# Residue replacements in a nanobody against a Moraxella DUF3828 protein

The target was a DUF3828 domain-containing protein from Moraxella.

Target sequence: MKKFFYPTLLASLAIIPLNANAKQTPNQQKISVVKKVYQNLDQRQDIISNNASPTLKLALDHDIASTPADGVPCQDWGYIGGQDPIIRNIKYTVLKNGNVRATFKNHGQTEYNDFQFKQVDGKYLINDIWASDTSLSFLQDIKYCQEHGLNLAENIFDDI

Starting nanobody, numbered sequentially: QVQLQESGGGLVQAGGSLRLSCAASGGISRRNAMAWFRQAPGKAREFAAGIIWVVGDTDYEDSVKGRFTISRDNAKNTMYLQMNSLKPEDTAVYYCAAGIRGGLSGGVLEEDVDYWGKGTQVTVSS

The two are predicted to dock like this:
Amino acid sequence: MKKFFYPTLLASLAIIPLNANAKQTPNQQKISVVKKVYQNLDQRQDIISNNASPTLKLALDHDIASTPADGVPCQDWGYIGGQDPIIRNIKYTVLKNGNVRATFKNHGQTEYNDFQFKQVDGKYLINDIWASDTSLSFLQDIKYCQEHGLNLAENIFDDI
Amino acid sequence: QVQLQESGGGLVQAGGSLRLSCAASGGISRRNAMAWFRQAPGKAREFAAGIIWVVGDTDYEDSVKGRFTISRDNAKNTMYLQMNSLKPEDTAVYYCAAGIRGGLSGGVLEEDVDYWGKGTQVTVSS
């Protein structure tokens, strides 16, 4: 009976064992979102859109809304995993900046996508994405396609 | 063949300024970033500042933010690093890097760089 006063303090400390045991770390939560994309690559648009930050969601919605009914929107989902992907040997790494890198072989070539996250209401949402062949992000590509049309997006930039 | 030619290094007293230049040629895509890396004595070569050529967007390593400014001149195919308020810890060989794969956010890994300059020494005396 003398030990019952200690359970009140342990109850305060114990309120988190379920969280500590069941809750994934921030990095595990981010990796879990990215894994879904590559495990279900044919559904990448829906998965990314359903896990999009307000910034990314607004850009995607604006792109659709500004596209004529018979037009082609600027968002190019081949940016993630390739247009006709044959993906093998995928690895997930959390970079120093908190981005998740998915590294894979696609048709025998080593490629990657980097996923930037933003925490919104306790949930990690995809804010932007990079492919390994360019320094332009998914958001930057959409923006420049909308500002300059498909002609500029398809234009050959002069090399240095 | 890609060529990167750095210039503007030298000896300067703490609190001073230097401007580095990197002239680029030989078929580097403007959709890829260029950057400055630096290697202090006995340390790994690390990202300092980068610029995405076609759009002009920049990123900086935290220790140089507000002191260093990266820029480019499209007509001269030249990237610059304006270094102000120099400190002894800025002493390093500074390398021009090009053909950077992926974005600048969170810095650039050395393995994601396709082309390197020979480097230019910057020495900041107390």

All structures and binding effects here were judged from computer predictions of the interface, not measured.

## The CDR loops and the target's Ser135 region

The first variant, N32D in CDR1, was predicted to destabilize the complex severely. Binder Asn32 had only grazed target Asp133, Thr134 and Ser135, and the variant could not be placed reliably. A negative charge beside Asp133 may have been repelled.

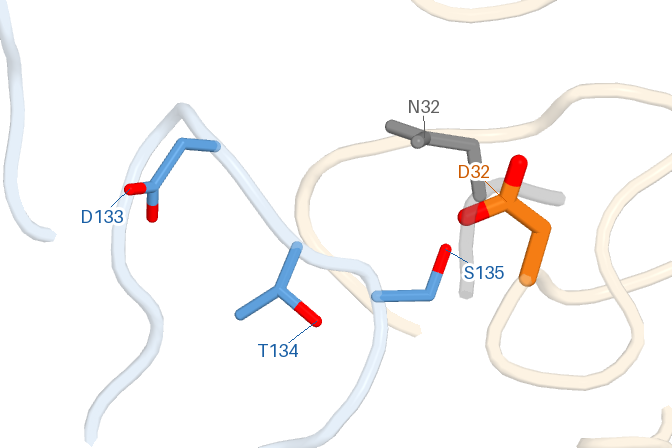
N32D near target Asp133, Thr134 and Ser135, with the old side chain gray, the new one orange and target residues blue. Only one of the repeated predictions is pictured each time, with dashes for its possible hydrogen bonds; the text goes by what most predictions agree on, which may be fewer bonds.

G26L, also in CDR1, brought a large predicted loss against the starting design. Binder Gly26 had made a backbone hydrogen bond with the target's terminal Ile160, and no dependable binding mode emerged with leucine. The loop may have needed glycine's conformational freedom.

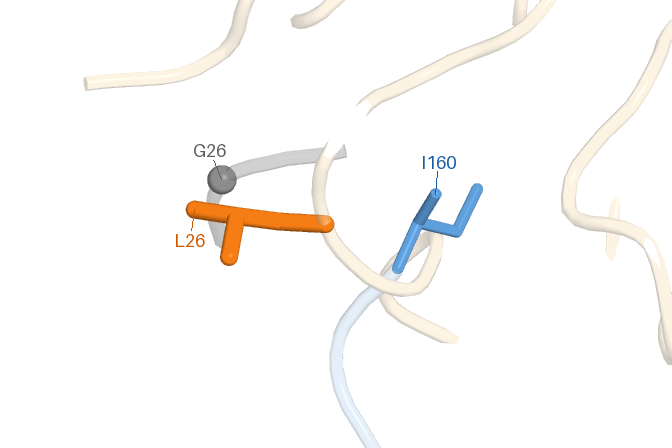
G26L near target Ile160, with the variant laid onto the earlier pose.

With R101Q in CDR3, predicted affinity was much lower. Binder Arg101 had hydrogen-bonded to target Tyr112 through its backbone, which glutamine could also supply. The variant's placement was uncertain, so the contacts left this loss unexplained.

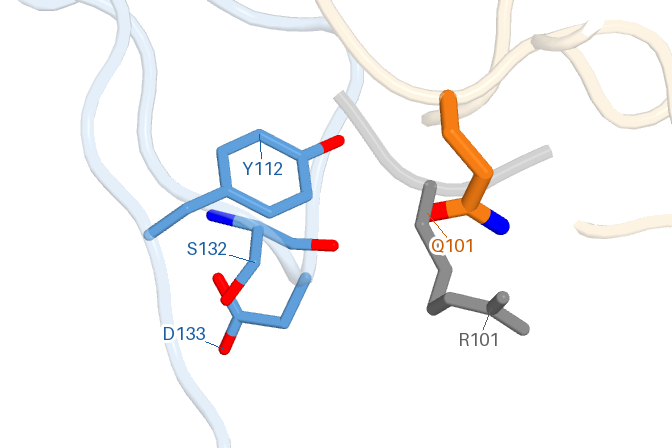
Binder R101Q beside target Tyr112, Ser132 and Asp133.

R31W+V55I, spanning CDR1 and CDR2, was predicted to stabilize the complex and became the incumbent, the design on which later variants were built. Binder Trp31 kept arginine's backbone bonds to target Thr134 and Ser135 and its contact with Leu136, but traded the Asp141 salt bridge and Phe157 contact for packing against Tyr144. Binder Ile55 reached target Gln140 and Tyr144, where valine had met only Leu136.

Elsewhere, binder Asp112 gained a hydrogen bond to target Tyr112, while binder residues 26 to 28 lost their backbone bonds to target Ile160. Better nonpolar coverage of Leu136 and Tyr144 plausibly outweighed the losses, though neither replacement was tested alone.

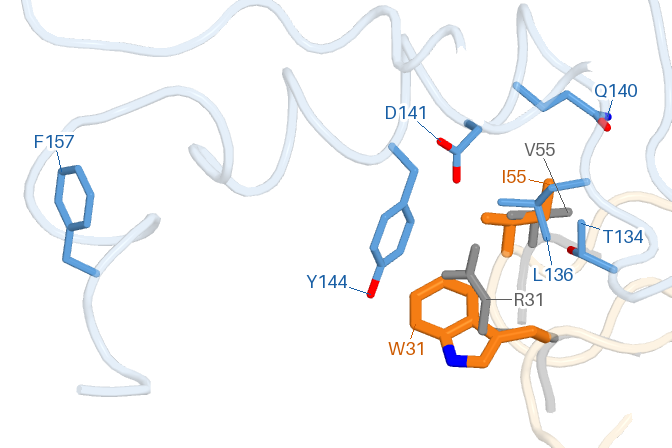
R31W+V55I among target Leu136, Gln140, Asp141, Tyr144 and Phe157.

Adding G103Q to this incumbent's CDR3 made the modelled interaction weaker. Glycine had lightly touched target Trp130 and Ser135, whereas glutamine lay against Trp130 and hydrogen-bonded to target Asn97 and Asn99. Some CDR1 contacts with target Ile160 also returned. However, binder Arg101 and Asp112 both lost their hydrogen bonds to target Tyr112, which may have mattered more.

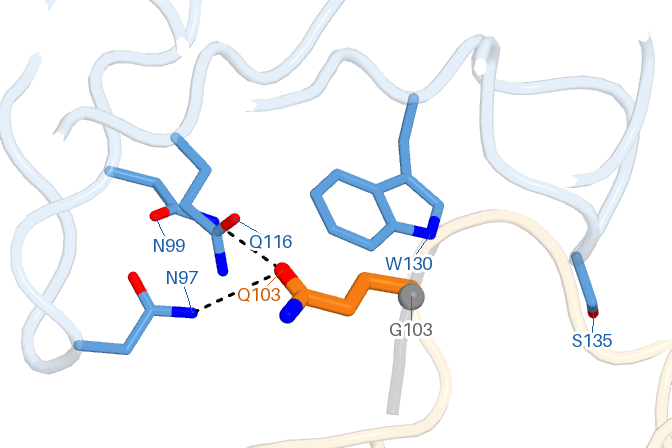
G103Q with target Asn97, Asn99, Trp130 and Ser135.

## CDR2 and the contacts on either side

The CDR2 pair I52L+D57N was expected to hurt badly. Binder Ile52 had rested against target Ser135 and Leu136, and binder Asp57 had hydrogen-bonded to target Gln140. The variant had no trustworthy pose, and the altered branching, the lost charge or both could have been responsible.

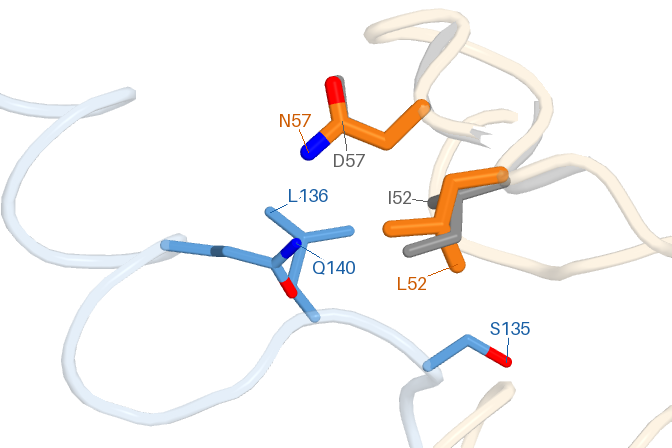
I52L+D57N laid onto the earlier pose, near target Ser135, Leu136 and Gln140.

N32S+D112Q, in CDR1 and CDR3, lowered predicted affinity. Binder Ser32 lost asparagine's hydrogen bond to the target Asp133 backbone. Neutral Gln112 gave up both the salt bridge to target Arg101 and the hydrogen bond to target Tyr112. New packing of binder Ser105 against target Trp130 apparently did not compensate.

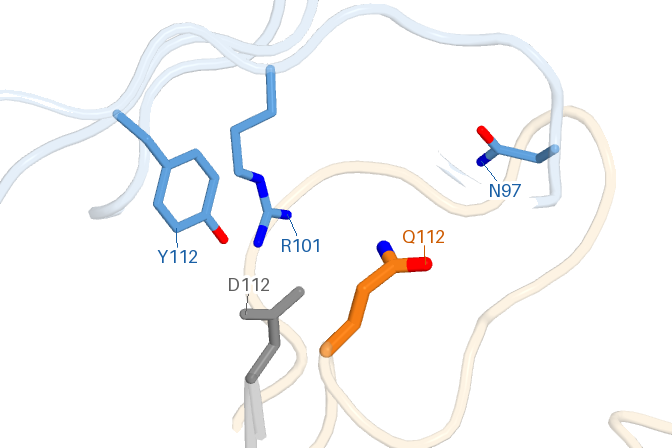
Binder D112Q near target Asn97, Arg101 and Tyr112.

V54I in CDR2 left the modelled interaction essentially unchanged and was not kept. Both side chains sat against target Leu136 and Tyr144, suggesting room for an extra carbon but little benefit from it. Binder Asn32 lost its bond to target Asp133 without an evident net cost.

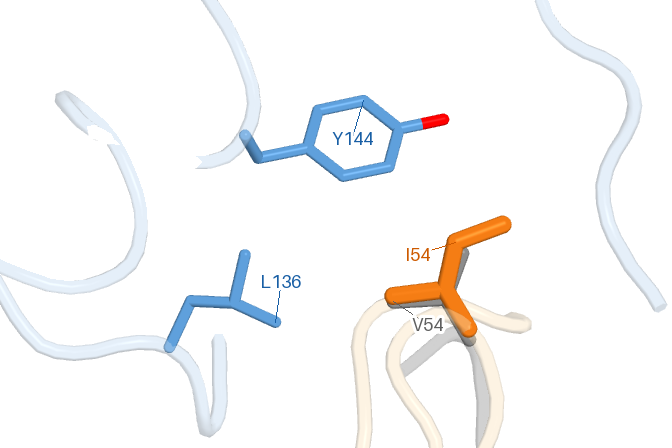
V54I beside target Leu136 and Tyr144.

W31Q+I55M was predicted to destabilize the complex. Binder Gln31 retained the backbone bond to target Ser135 but lost the Thr134 bond and the packing against Leu136 and Tyr144. Binder Met55 still reached target Gln140 and Tyr144, but no longer Leu136. The nanobody shifted, and its Arg101 came away from target Ser132. Poorer coverage of Leu136 was a plausible cause, to which either replacement could have contributed.

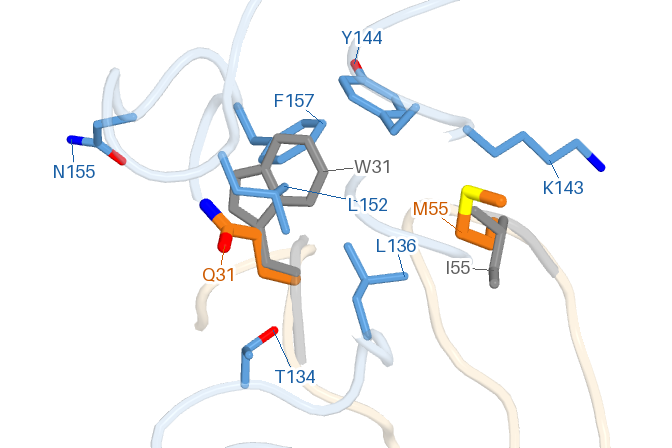
W31Q+I55M near target Thr134, Leu136 and Tyr144, with the old binder laid onto the new pose.

## CDR3 and the target's strand surface

G106R in CDR3 gave a predicted loss. Glycine and arginine each merely brushed target Asn97, so the contacts offered no explanation. A bulky side chain may have restricted the loop without finding a partner.

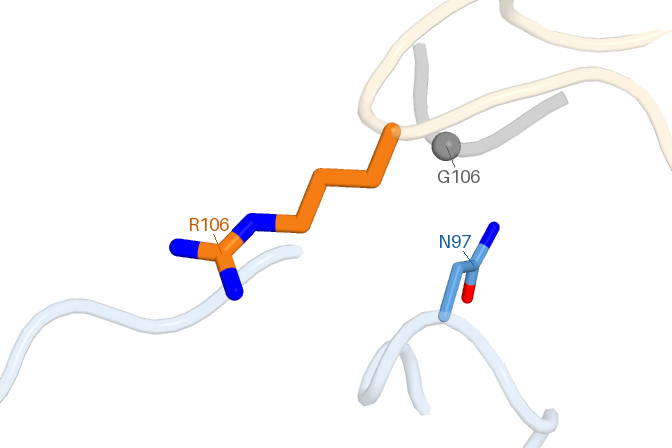
G106R next to target Asn97.

With R30M+D112A, the modelled interaction became much weaker. In CDR1, methionine could not keep binder Arg30's hydrogen bond to target Tyr144. In CDR3, alanine lost aspartate's links to target Arg101 and Tyr112. Binder Asn32 also lost its bond to target Asp133, and binder Arg101 its contacts with target Tyr112 and Ser132. Removing polar anchors from both loops may have loosened their neighbours.

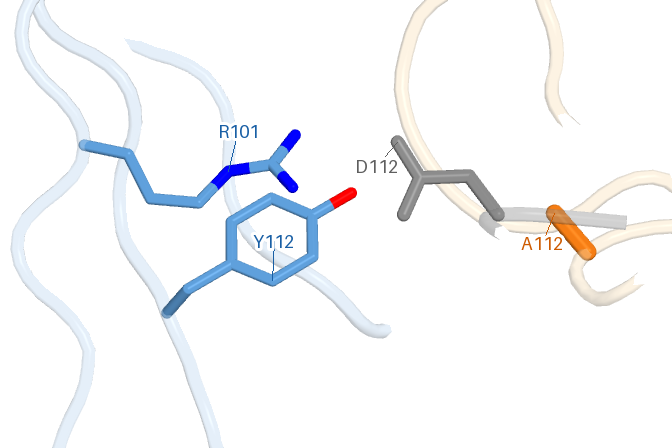
Binder D112A opposite target Arg101 and Tyr112.

Predicted affinity fell sharply with L109V in CDR3. Leucine had made only glancing contact with target Leu95 and Arg101, the shorter valine made no consistent contact, and binder Asn32 lost its bond to target Asp133. These small changes hardly explained so large an effect, though valine's branching near the backbone might have altered the loop.

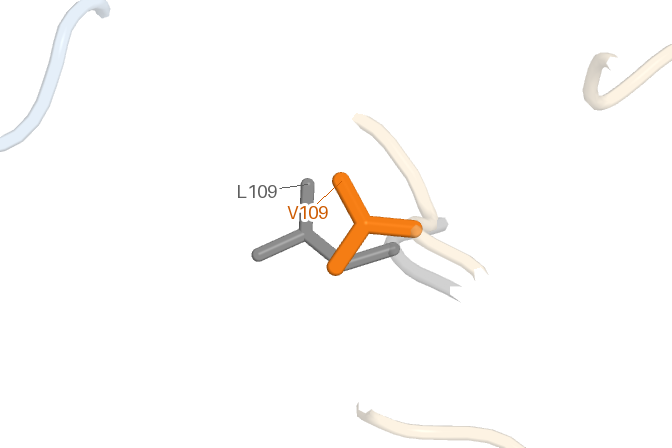
L109V, with the old binder laid onto the new pose.

## Around target Thr134 and Ser135

I52H+G102H, in CDR2 and CDR3, produced a large predicted loss. Binder Ile52 had nestled against target Ser135 and Leu136, while the backbone of binder Gly102 had bonded to target Thr134 and Ser135. No reliable complex emerged, perhaps because the rings crowded this close approach.

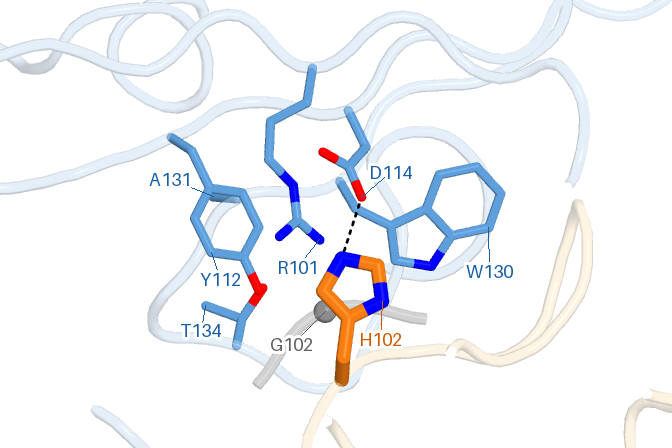
G102H among target Tyr112, Trp130, Ala131 and Thr134.

A33L in CDR1 was expected to hurt greatly. Binder Ala33 had hydrogen-bonded through its backbone to target Ser135, and the leucine variant could not be positioned with confidence. There was probably too little room for the larger side chain.

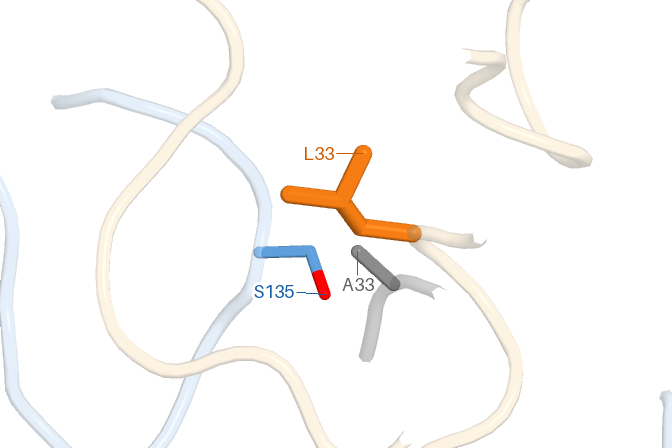
A33L beside target Ser135.

I52H alone was predicted to destabilize the complex strongly, again leaving its arrangement uncertain. This replacement was therefore sufficient for a large loss without G102H, whose own effect remained unknown. A polar ring likely fitted target Ser135 and Leu136 less well than isoleucine did.

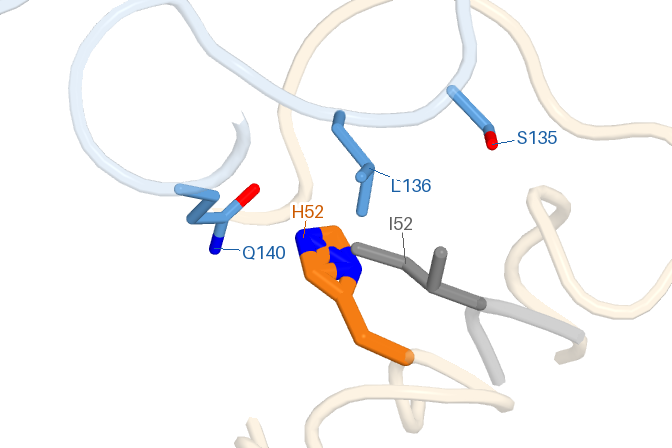
I52H near target Ser135, Leu136 and Gln140.

## CDR3 near target Arg101, Tyr112 and Trp130

E111G made no appreciable difference to predicted affinity, and the incumbent stayed. Binder Glu111 had only skimmed target Arg101, and glycine had no lasting contact, suggesting that this charge contributed little.

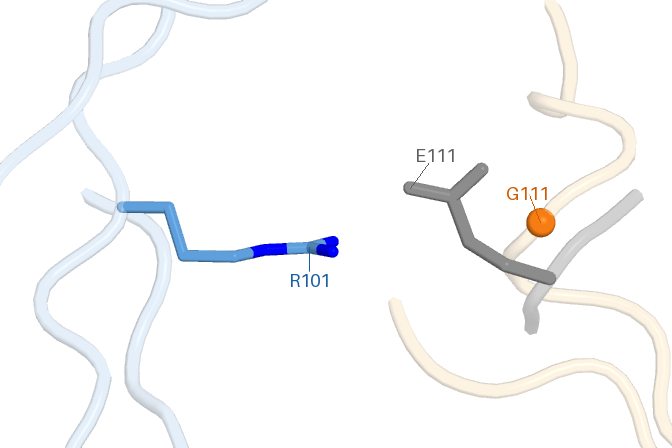
Binder E111G near target Arg101.

D112F made the modelled interaction stronger and joined R31W+V55I in the incumbent. Binder Phe112 exchanged the salt bridge to target Arg101 and hydrogen bond to target Tyr112 for packing against target Thr110, Tyr112 and Ser132. The ring apparently repaid the lost polar contacts, whereas glutamine and alanine, each tested alongside another replacement, had offered no such packing.

Backbone hydrogen bonds also rearranged. Binder Trp31, Arg101 and Gly107 gained bonds to target Ser135, Thr134 and Arg101, respectively. Binder Asn32 lost its bond to target Asp133, and binder Ala33 and Ile100 lost theirs to target Ser135.

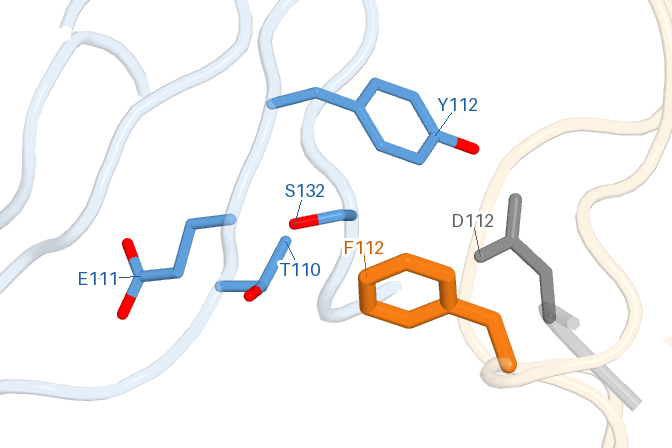
Binder D112F near target Thr110, Tyr112 and Ser132, with the old binder laid onto the new pose.

G103Q, now on the Phe112 incumbent, gave a predicted loss. Glutamine again replaced glycine's light contacts with hydrogen bonds to target Asn97 and Asn99 and packing against Trp130. Binder Ala33 regained its bond to target Ser135, binder Arg101 met target Asp133, and the backbone bond to target Thr134 passed from binder Arg101 to Gly102. Losses in both backgrounds suggested that accommodating glutamine cost the loop more than its contacts returned.

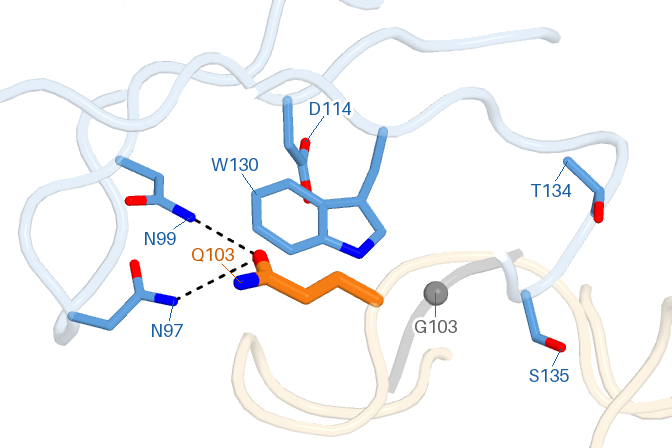
G103Q among target Asn97, Asn99, Trp130 and Thr134.

## The interface as a whole

The best design carried R31W+V55I+D112F. Its predicted affinity was much higher than the starting nanobody's, with moderate confidence in the modelled interface.

Final sequence: QVQLQESGGGLVQAGGSLRLSCAASGGISRWNAMAWFRQAPGKAREFAAGIIWVIGDTDYEDSVKGRFTISRDNAKNTMYLQMNSLKPEDTAVYYCAAGIRGGLSGGVLEEFVDYWGKGTQVTVSS

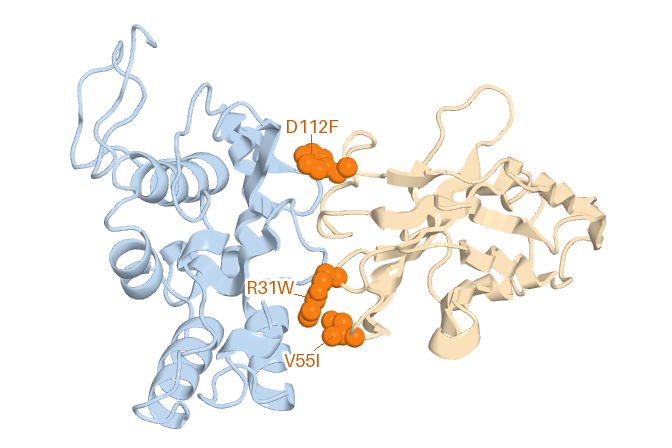
The final complex, with the target pale blue, the binder pale orange and the R31W+V55I+D112F side chains as orange spheres.

The predictions favored nonpolar packing on both sides of the target's Thr134 and Ser135, which the binder held through backbone hydrogen bonds from Trp31 and Arg101. On one side, aromatic Trp31 and aliphatic Ile52, Val54 and Ile55 covered the target's Leu136 and Tyr144 patch, with binder Asp57 bonding to target Gln140. On the other, binder Leu109 and aromatic Phe112 lay against target Tyr112.

They also favored keeping binder Arg101 and the small residues Gly26, Ala33, Gly103 and Gly106, while avoiding a negative charge at position 32, histidine at 52 and valine at 109. Binder positions 54 and 111 tolerated the replacements tried. Neither retaining salt bridges nor adding hydrogen bonds was, by itself, a dependable guide to higher predicted affinity.